Substitutions in a minibinder against a Vibrio BspA family protein

The target is a BspA family leucine-rich repeat surface protein from Vibrio.

Target sequence: MNKTKIALSIILLASGTAQASSFVSFVSHQNGSFTPEKTECSNPITREELVLMIKNNEDYSNACTREIWDFSMLFAHKTVNYDITKWDVSQGTNFTLTFLYSTNFNQNLDSWDVSSGKSFLGTFTGTSFNQDISSWDVSNGIDFESMFEESPFNQDIGNWNTSSGKVFDYMFYKASNFDQDLGGWDTTNAERWLGFNDSSPISNANIPIKFK

Starting binder: MTEEQIEKLAIYSKIHNALEELIEIVHFSPVSESLSKEKKKEILDALKYAKLAVIELMLETESK

The two are predicted to dock like this:
């Protein structure tokens, strides 16, 4: 504790206010020994603070994300170096490109509450993602473009409520292992599905009738 | 938003729309008979990669 306060004082003198605030936030989030399923946190951070933690490779595993609505691009072209499975994403509306080309990303996001999610555009494009997210409530999802493009994803999401979905372009394009039954999807509001399953092993019998 | 942000977003939007049009042309064009299945895939992959990169730039510009 005393060594941390001394180090903080030196950093404040050398680095200016913005970096000092970031370091203080990092120090206050160093308690990684307790990670309940949904942690009540007293110090929510902004998207801008989270982006800075990621850029500086600070331990964001216990980041208090409950007020963040925009999760777009957070790890685009980056490695996820800490466990993010405990993040509160329940206010998240925008997951556009969150892990775009995060090539090794494959954390179990089953516990993520994505029920406020509207955009899933390219969320897992070019990742190694193949975790069971069948429990995800995507009923408010509008944009699914490229969501699993170029990924090994092959989990049963046939029970997803897709009734709000408008854009399904390339959702499984080059999803080289994807072979699940999506025939039960509600595609009433679908407007686009260009290349939905191109270069994917899913059979034509198993895609929504509207997309055939 | 600043004037610089507005100008960037306008340019990126034009590029995005042009890429969407090109993708549709390669996908649905009657002249696609002159392209092999593998050549079409190569062209589509390049255009889609560019489209996703432009979307990333647009989001980055909006967040600043």

All structures here are computed, as is every verdict on whether a change helps, harms or leaves binding alone; nothing is measured.

Q: Binder residues I23, on helix 1, and L44, on helix 2, both graze target Y170, and I23 also brushes target L194. What do I23L and L44K do together?

A: The variant is a poorer predicted binder, so the starting design remains the reference. The model cannot place it reliably on the target. A charged lysine may suit this greasy spot badly, but the two effects cannot be separated.

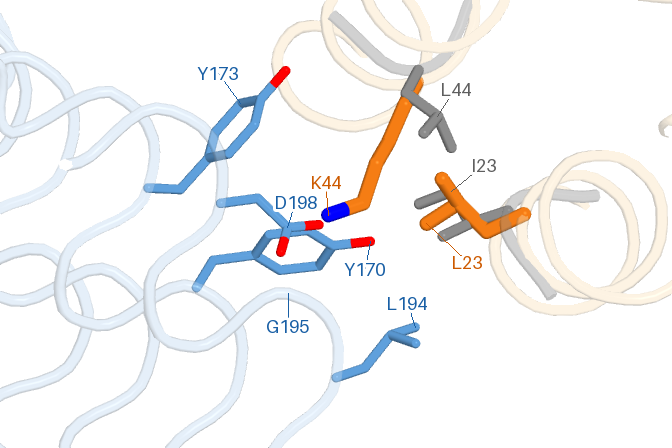
I23L and L44K overlaid on the earlier pose near target Y170, Y173 and L194, with old side chains gray, new ones orange and target residues blue. Dashes in these pictures mark polar contacts in a single prediction; the description keeps to bonds found in a majority of the models.

Q: Binder K41, on helix 2, lies against target K174. What happens with K41E?

A: Binding becomes far more likely, by the model, and this variant is the new reference. E41 still lies against K174 and adds a hydrogen bond to target S199, while binder I23 settles onto target Y170. Replacing a positive charge beside a lysine with a negative one probably relieves repulsion. That seems to outweigh binder D45 losing its packing against target Y173 and nearing the like-charged target E150.

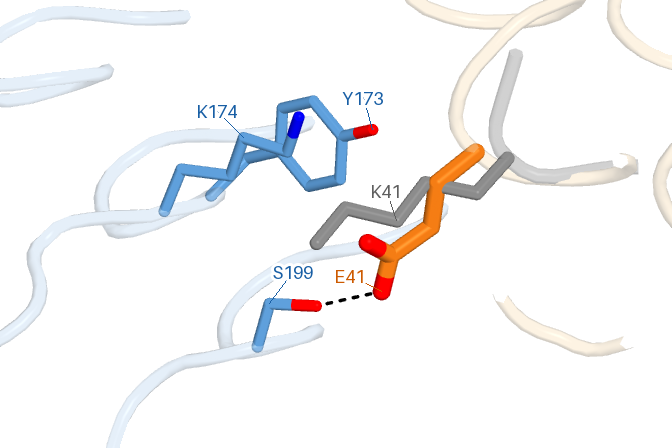
K41E with target Y173, K174 and S199.

Q: Binder L52, midway along helix 2, only skims target L97, L100, Y101, L121 and T125. How does L52F fare?

A: It makes a better predicted binder and is carried forward. F52 rests firmly against target L97, L100, Y101, T125 and S146, and binder L44 now meets target Y170 and Y173. The larger ring apparently fills a mostly hydrophobic hollow that leucine leaves partly empty.

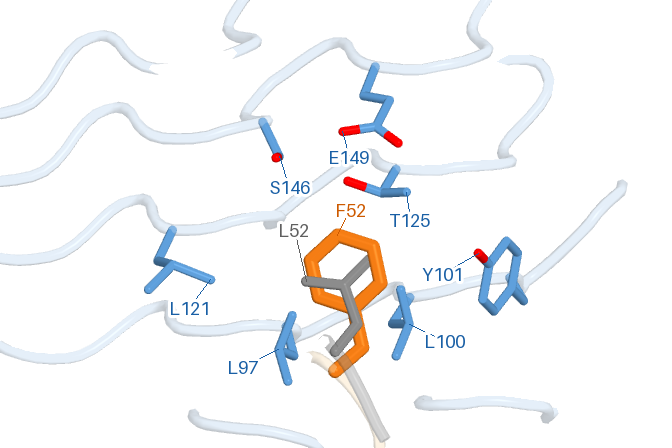
L52F among target L97, L100, Y101, L121, T125 and S146.

Q: Binder E24, on helix 1, forms a salt bridge with target R192, and E60, near the end of helix 2, lightly touches target M73. What comes of E24S with E60L?

A: By the model, this variant is less likely to bind, and both substitutions are dropped. L60 leans on M73, but S24 has no consistent partner. Losing the salt bridge may cost more than the new contact repays, though neither substitution is tried alone.

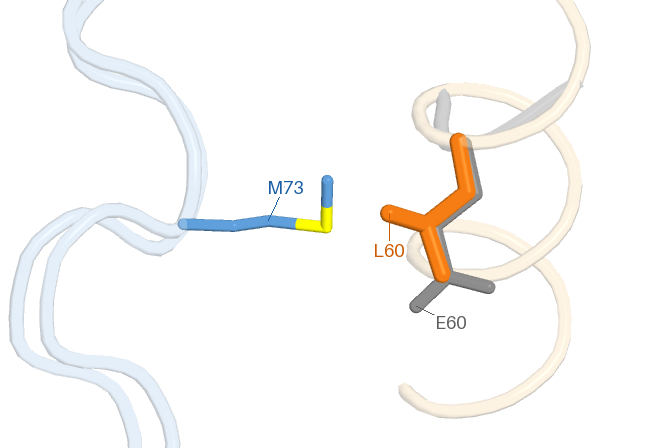
E60L beside target M73.

Q: Binder E56, on helix 2, rests on target M73 and hydrogen-bonds to target H77. What is the effect of E56D?

A: Predicted binding is much poorer, and the reference stands. D56 keeps the M73 contact but loses the hydrogen bond, and binder L44 leaves target Y170 and Y173. Aspartate has the same charge but is a carbon shorter, probably too short to reach H77.

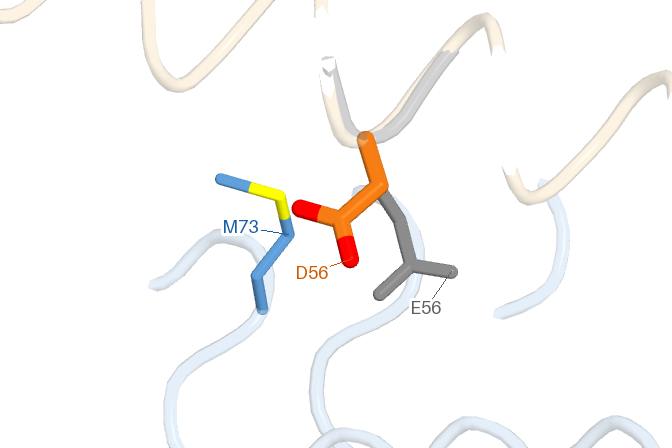
E56D beside target M73, with the old binder overlaid on the new pose.

Q: Binder Y49, on helix 2, sits against target Y101. What does Y49M do?

A: The variant is about as likely to bind, by the model, so the reference keeps Y49. Methionine also sits against Y101, suggesting that an aromatic ring is not essential. Binder L44 again leaves target Y170 and Y173, so that loss alone need not be costly.

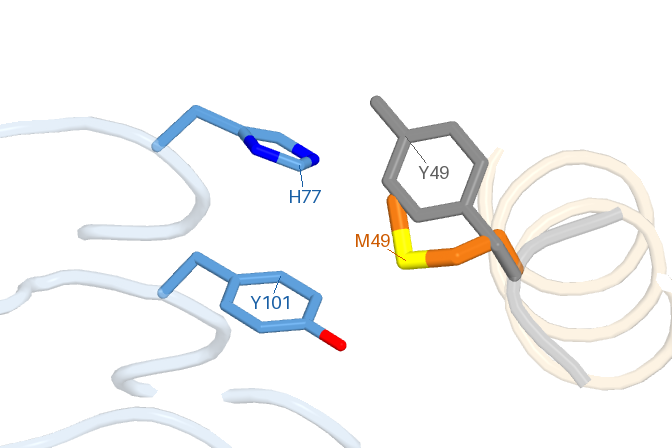
Y49M with target H77 and Y101.

Q: Binder L59, toward the end of helix 2, nestles against target M73 and T96. How does L59H turn out?

A: It gives a far poorer predicted binder and is discarded. H59 touches the same residues, so the contacts do not explain the drop. A polar ring may be a bad match for the methionine surface.

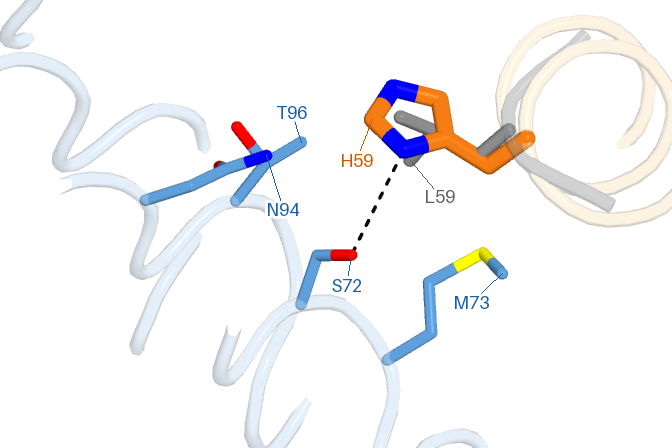
L59H with target S72, M73, N94 and T96.

Q: And what of L59F, replacing that same leucine against target M73 and T96?

A: The model finds it less likely to bind than the reference, though the drop is smaller than with histidine. F59 keeps both contacts and adds target S72. Binder M58 reaches target I11, while binder I55 loses target L121. Taken together, these steps suggest that the site prefers a nonpolar side chain and accommodates rings poorly. L59 stays.

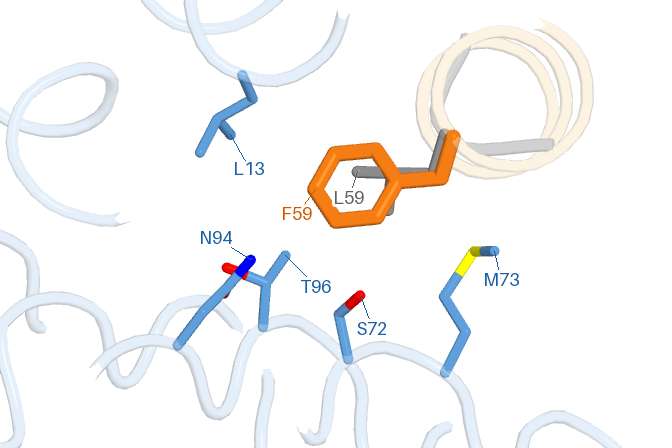
L59F with target S72, M73 and T96, with the old binder overlaid on the new pose.

Q: Binder K48, on helix 2, forms a salt bridge with target E149, hydrogen-bonds to target S146 and lies along target Y170 and Y173. What follows from K48S?

A: A poorer predicted binder results, and K48 is retained. S48 only grazes E149 and the binder shifts, bringing its F52 against E149 and its L44 away from both tyrosines. Serine presumably lacks both the charge for the acid and the long carbon chain for the rings.

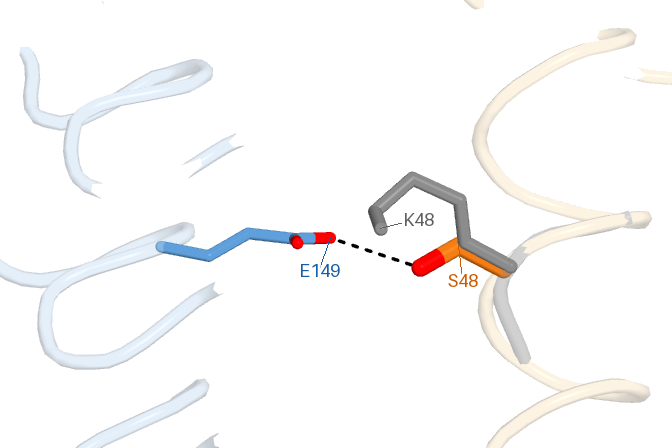
K48S near target E149, with the old binder overlaid on the new pose.

Q: Binder I23 rests on target Y170, and binder E41 hydrogen-bonds to target S199. What do I23T and E41D do as a pair?

A: They leave the design much less likely to bind, by the model, and neither is kept. Both contacts survive, and binder K37 gains a hydrogen bond to S199, although binder L44 slips off target Y170 and Y173. These contacts hardly account for so large a fall. The more polar threonine, the shorter acid or both could be responsible.

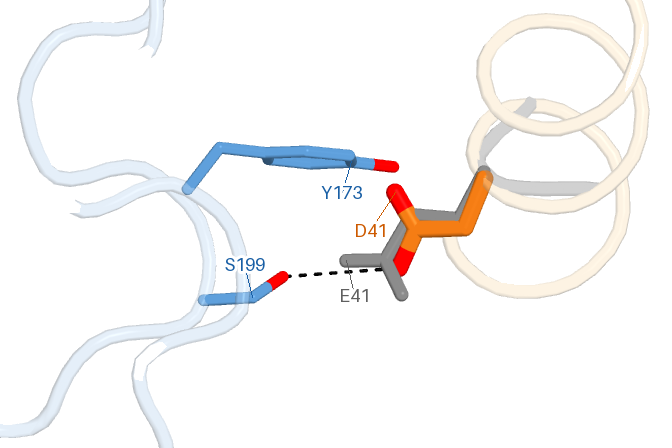
E41D with target Y173 and S199, with the old binder overlaid on the new pose.

Q: Binder K51, on helix 2, makes a salt bridge with target E145. What happens with K51N?

A: This is a much poorer predicted binder, so the reference is unchanged. No dependable bound arrangement emerges. Short, neutral asparagine cannot form the salt bridge, which suggests that this charge pair helps hold the helix in place.

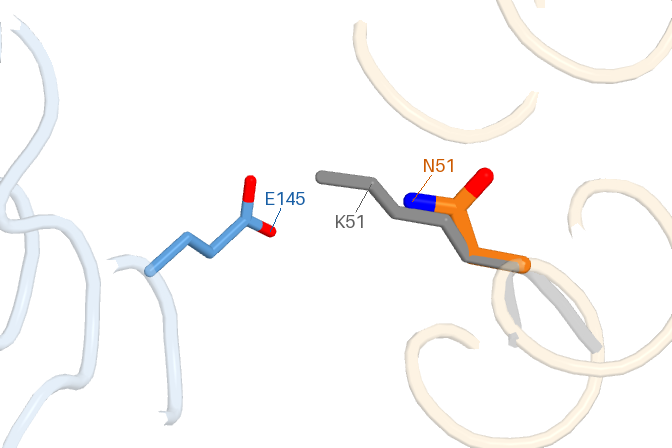
K51N overlaid on the earlier pose beside target E145.

Q: Binder F28, on helix 1, leans on target L194. How does F28I compare?

A: The predicted chance of binding is essentially unchanged, and the reference keeps F28. Isoleucine also leans on L194, so the ring seems to offer nothing special here.

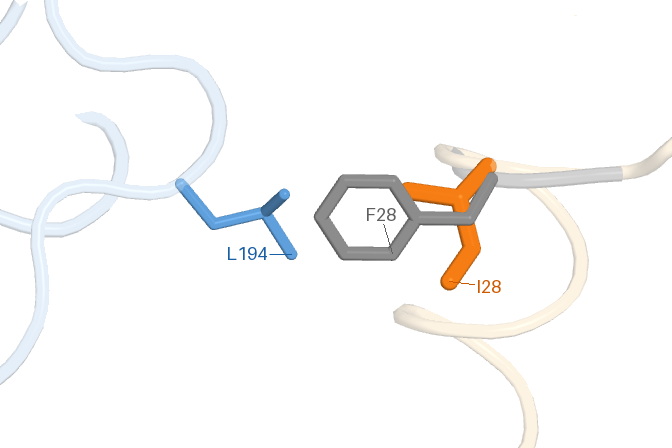
F28I beside target L194, with the old binder overlaid on the new pose.

Q: With binder F28 on target L194 and binder L44 on target Y170 and Y173, what do F28N and L44I bring together?

A: The variant is more likely to bind, by the model, and becomes the reference. I44 holds both tyrosines, while N28 only brushes L194. Binder E24 trades its salt bridge with target R192 for contact with L194, binder H27 hydrogen-bonds to target D198, and binder K48 adds a salt bridge to target E145. The gain may come from this resettling, but neither substitution can be credited alone.

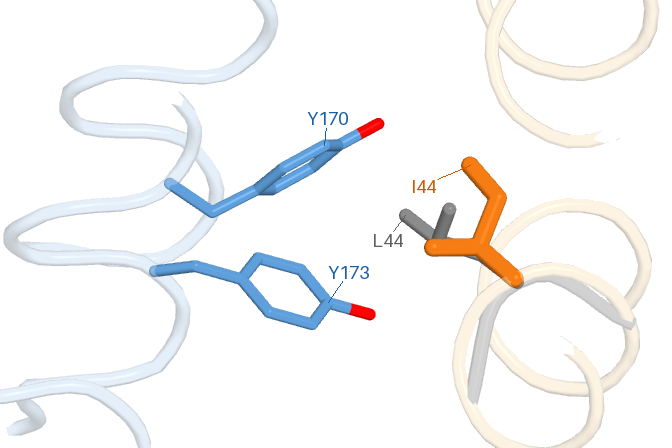
L44I with target Y170 and Y173, with the old binder overlaid on the new pose.

Q: Binder F52 lies against target L97, L100, Y101, T125 and S146. What does returning to leucine, F52L, do in this setting?

A: It yields a poorer predicted binder, so F52 remains. Leucine again only skims the hollow. The binder shifts, its E56 meeting target L100 and its E41 leaving target K174. This agrees with the earlier step in suggesting that the hollow needs the ring's bulk.

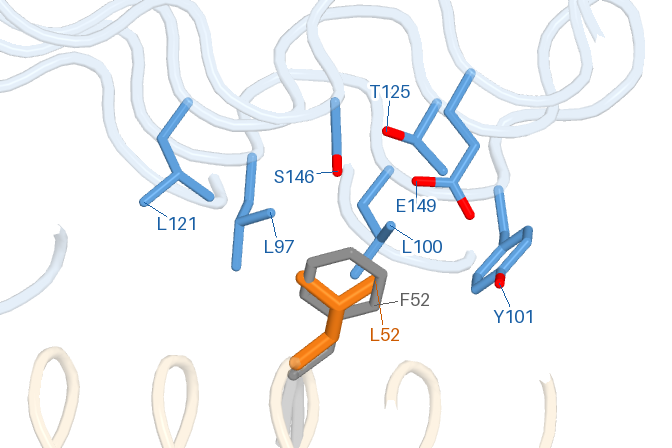
F52L among target L97, L100, Y101, L121, T125 and S146.

Q: Binder K37, on helix 2, makes only glancing contact with target S199. What is the result of K37R?

A: The model sees no real difference in the likelihood of binding, and the reference stays. R37 touches S199 just as lightly, and binder E41 loses contact with target K174. Exchanging positive side chains at the fringe of the interface probably matters little.

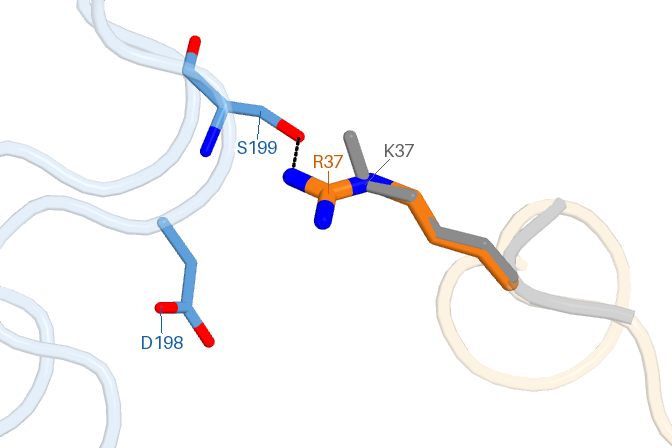
K37R near target D198 and S199.

The best design overall carries F28N, K41E, L44I and L52F. It is a far better predicted binder than the start, and the model is confident in its interface.

Final binder: MTEEQIEKLAIYSKIHNALEELIEIVHNSPVSESLSKEKKEEIIDALKYAKFAVIELMLETESK

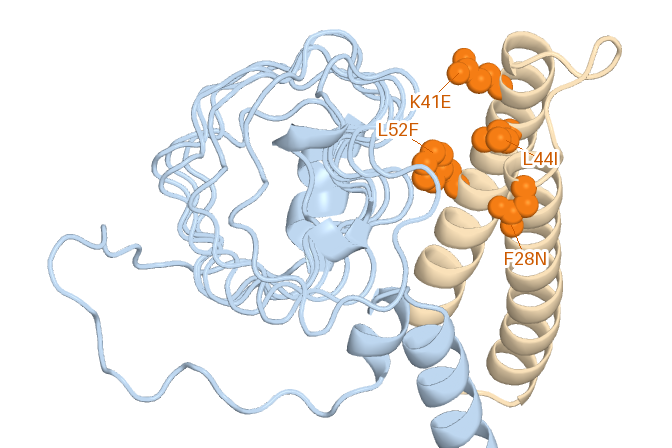
The final complex, with the target pale blue, the binder pale orange and side chains that differ from the start as orange spheres.

Q: What does this target want from a binder?

A: The predictions favor an interface carried mainly by helix 2. Its nonpolar contacts call for a large ring at binder position 52, in the hollow by target L97, L100 and Y101, and leucine at 59 against target M73 and T96. Binder I55 lies on target L97 and L121, and binder I23 and I44 meet target Y170, though none of these is tested alone.

Among charged residues, the model favors lysines at binder 48 and 51, facing target E149 and E145, glutamate at 41 beside target K174 and S199, and glutamate at 56 to reach target H77. Binder D45 also pairs with K174. Binder positions 28, 37 and 49 appear more tolerant.

The predictions argue against a positive charge next to target K174, against shortening the side chains at binder 48, 51 or 56, against leucine in place of the ring at 52, and against histidine or phenylalanine at 59.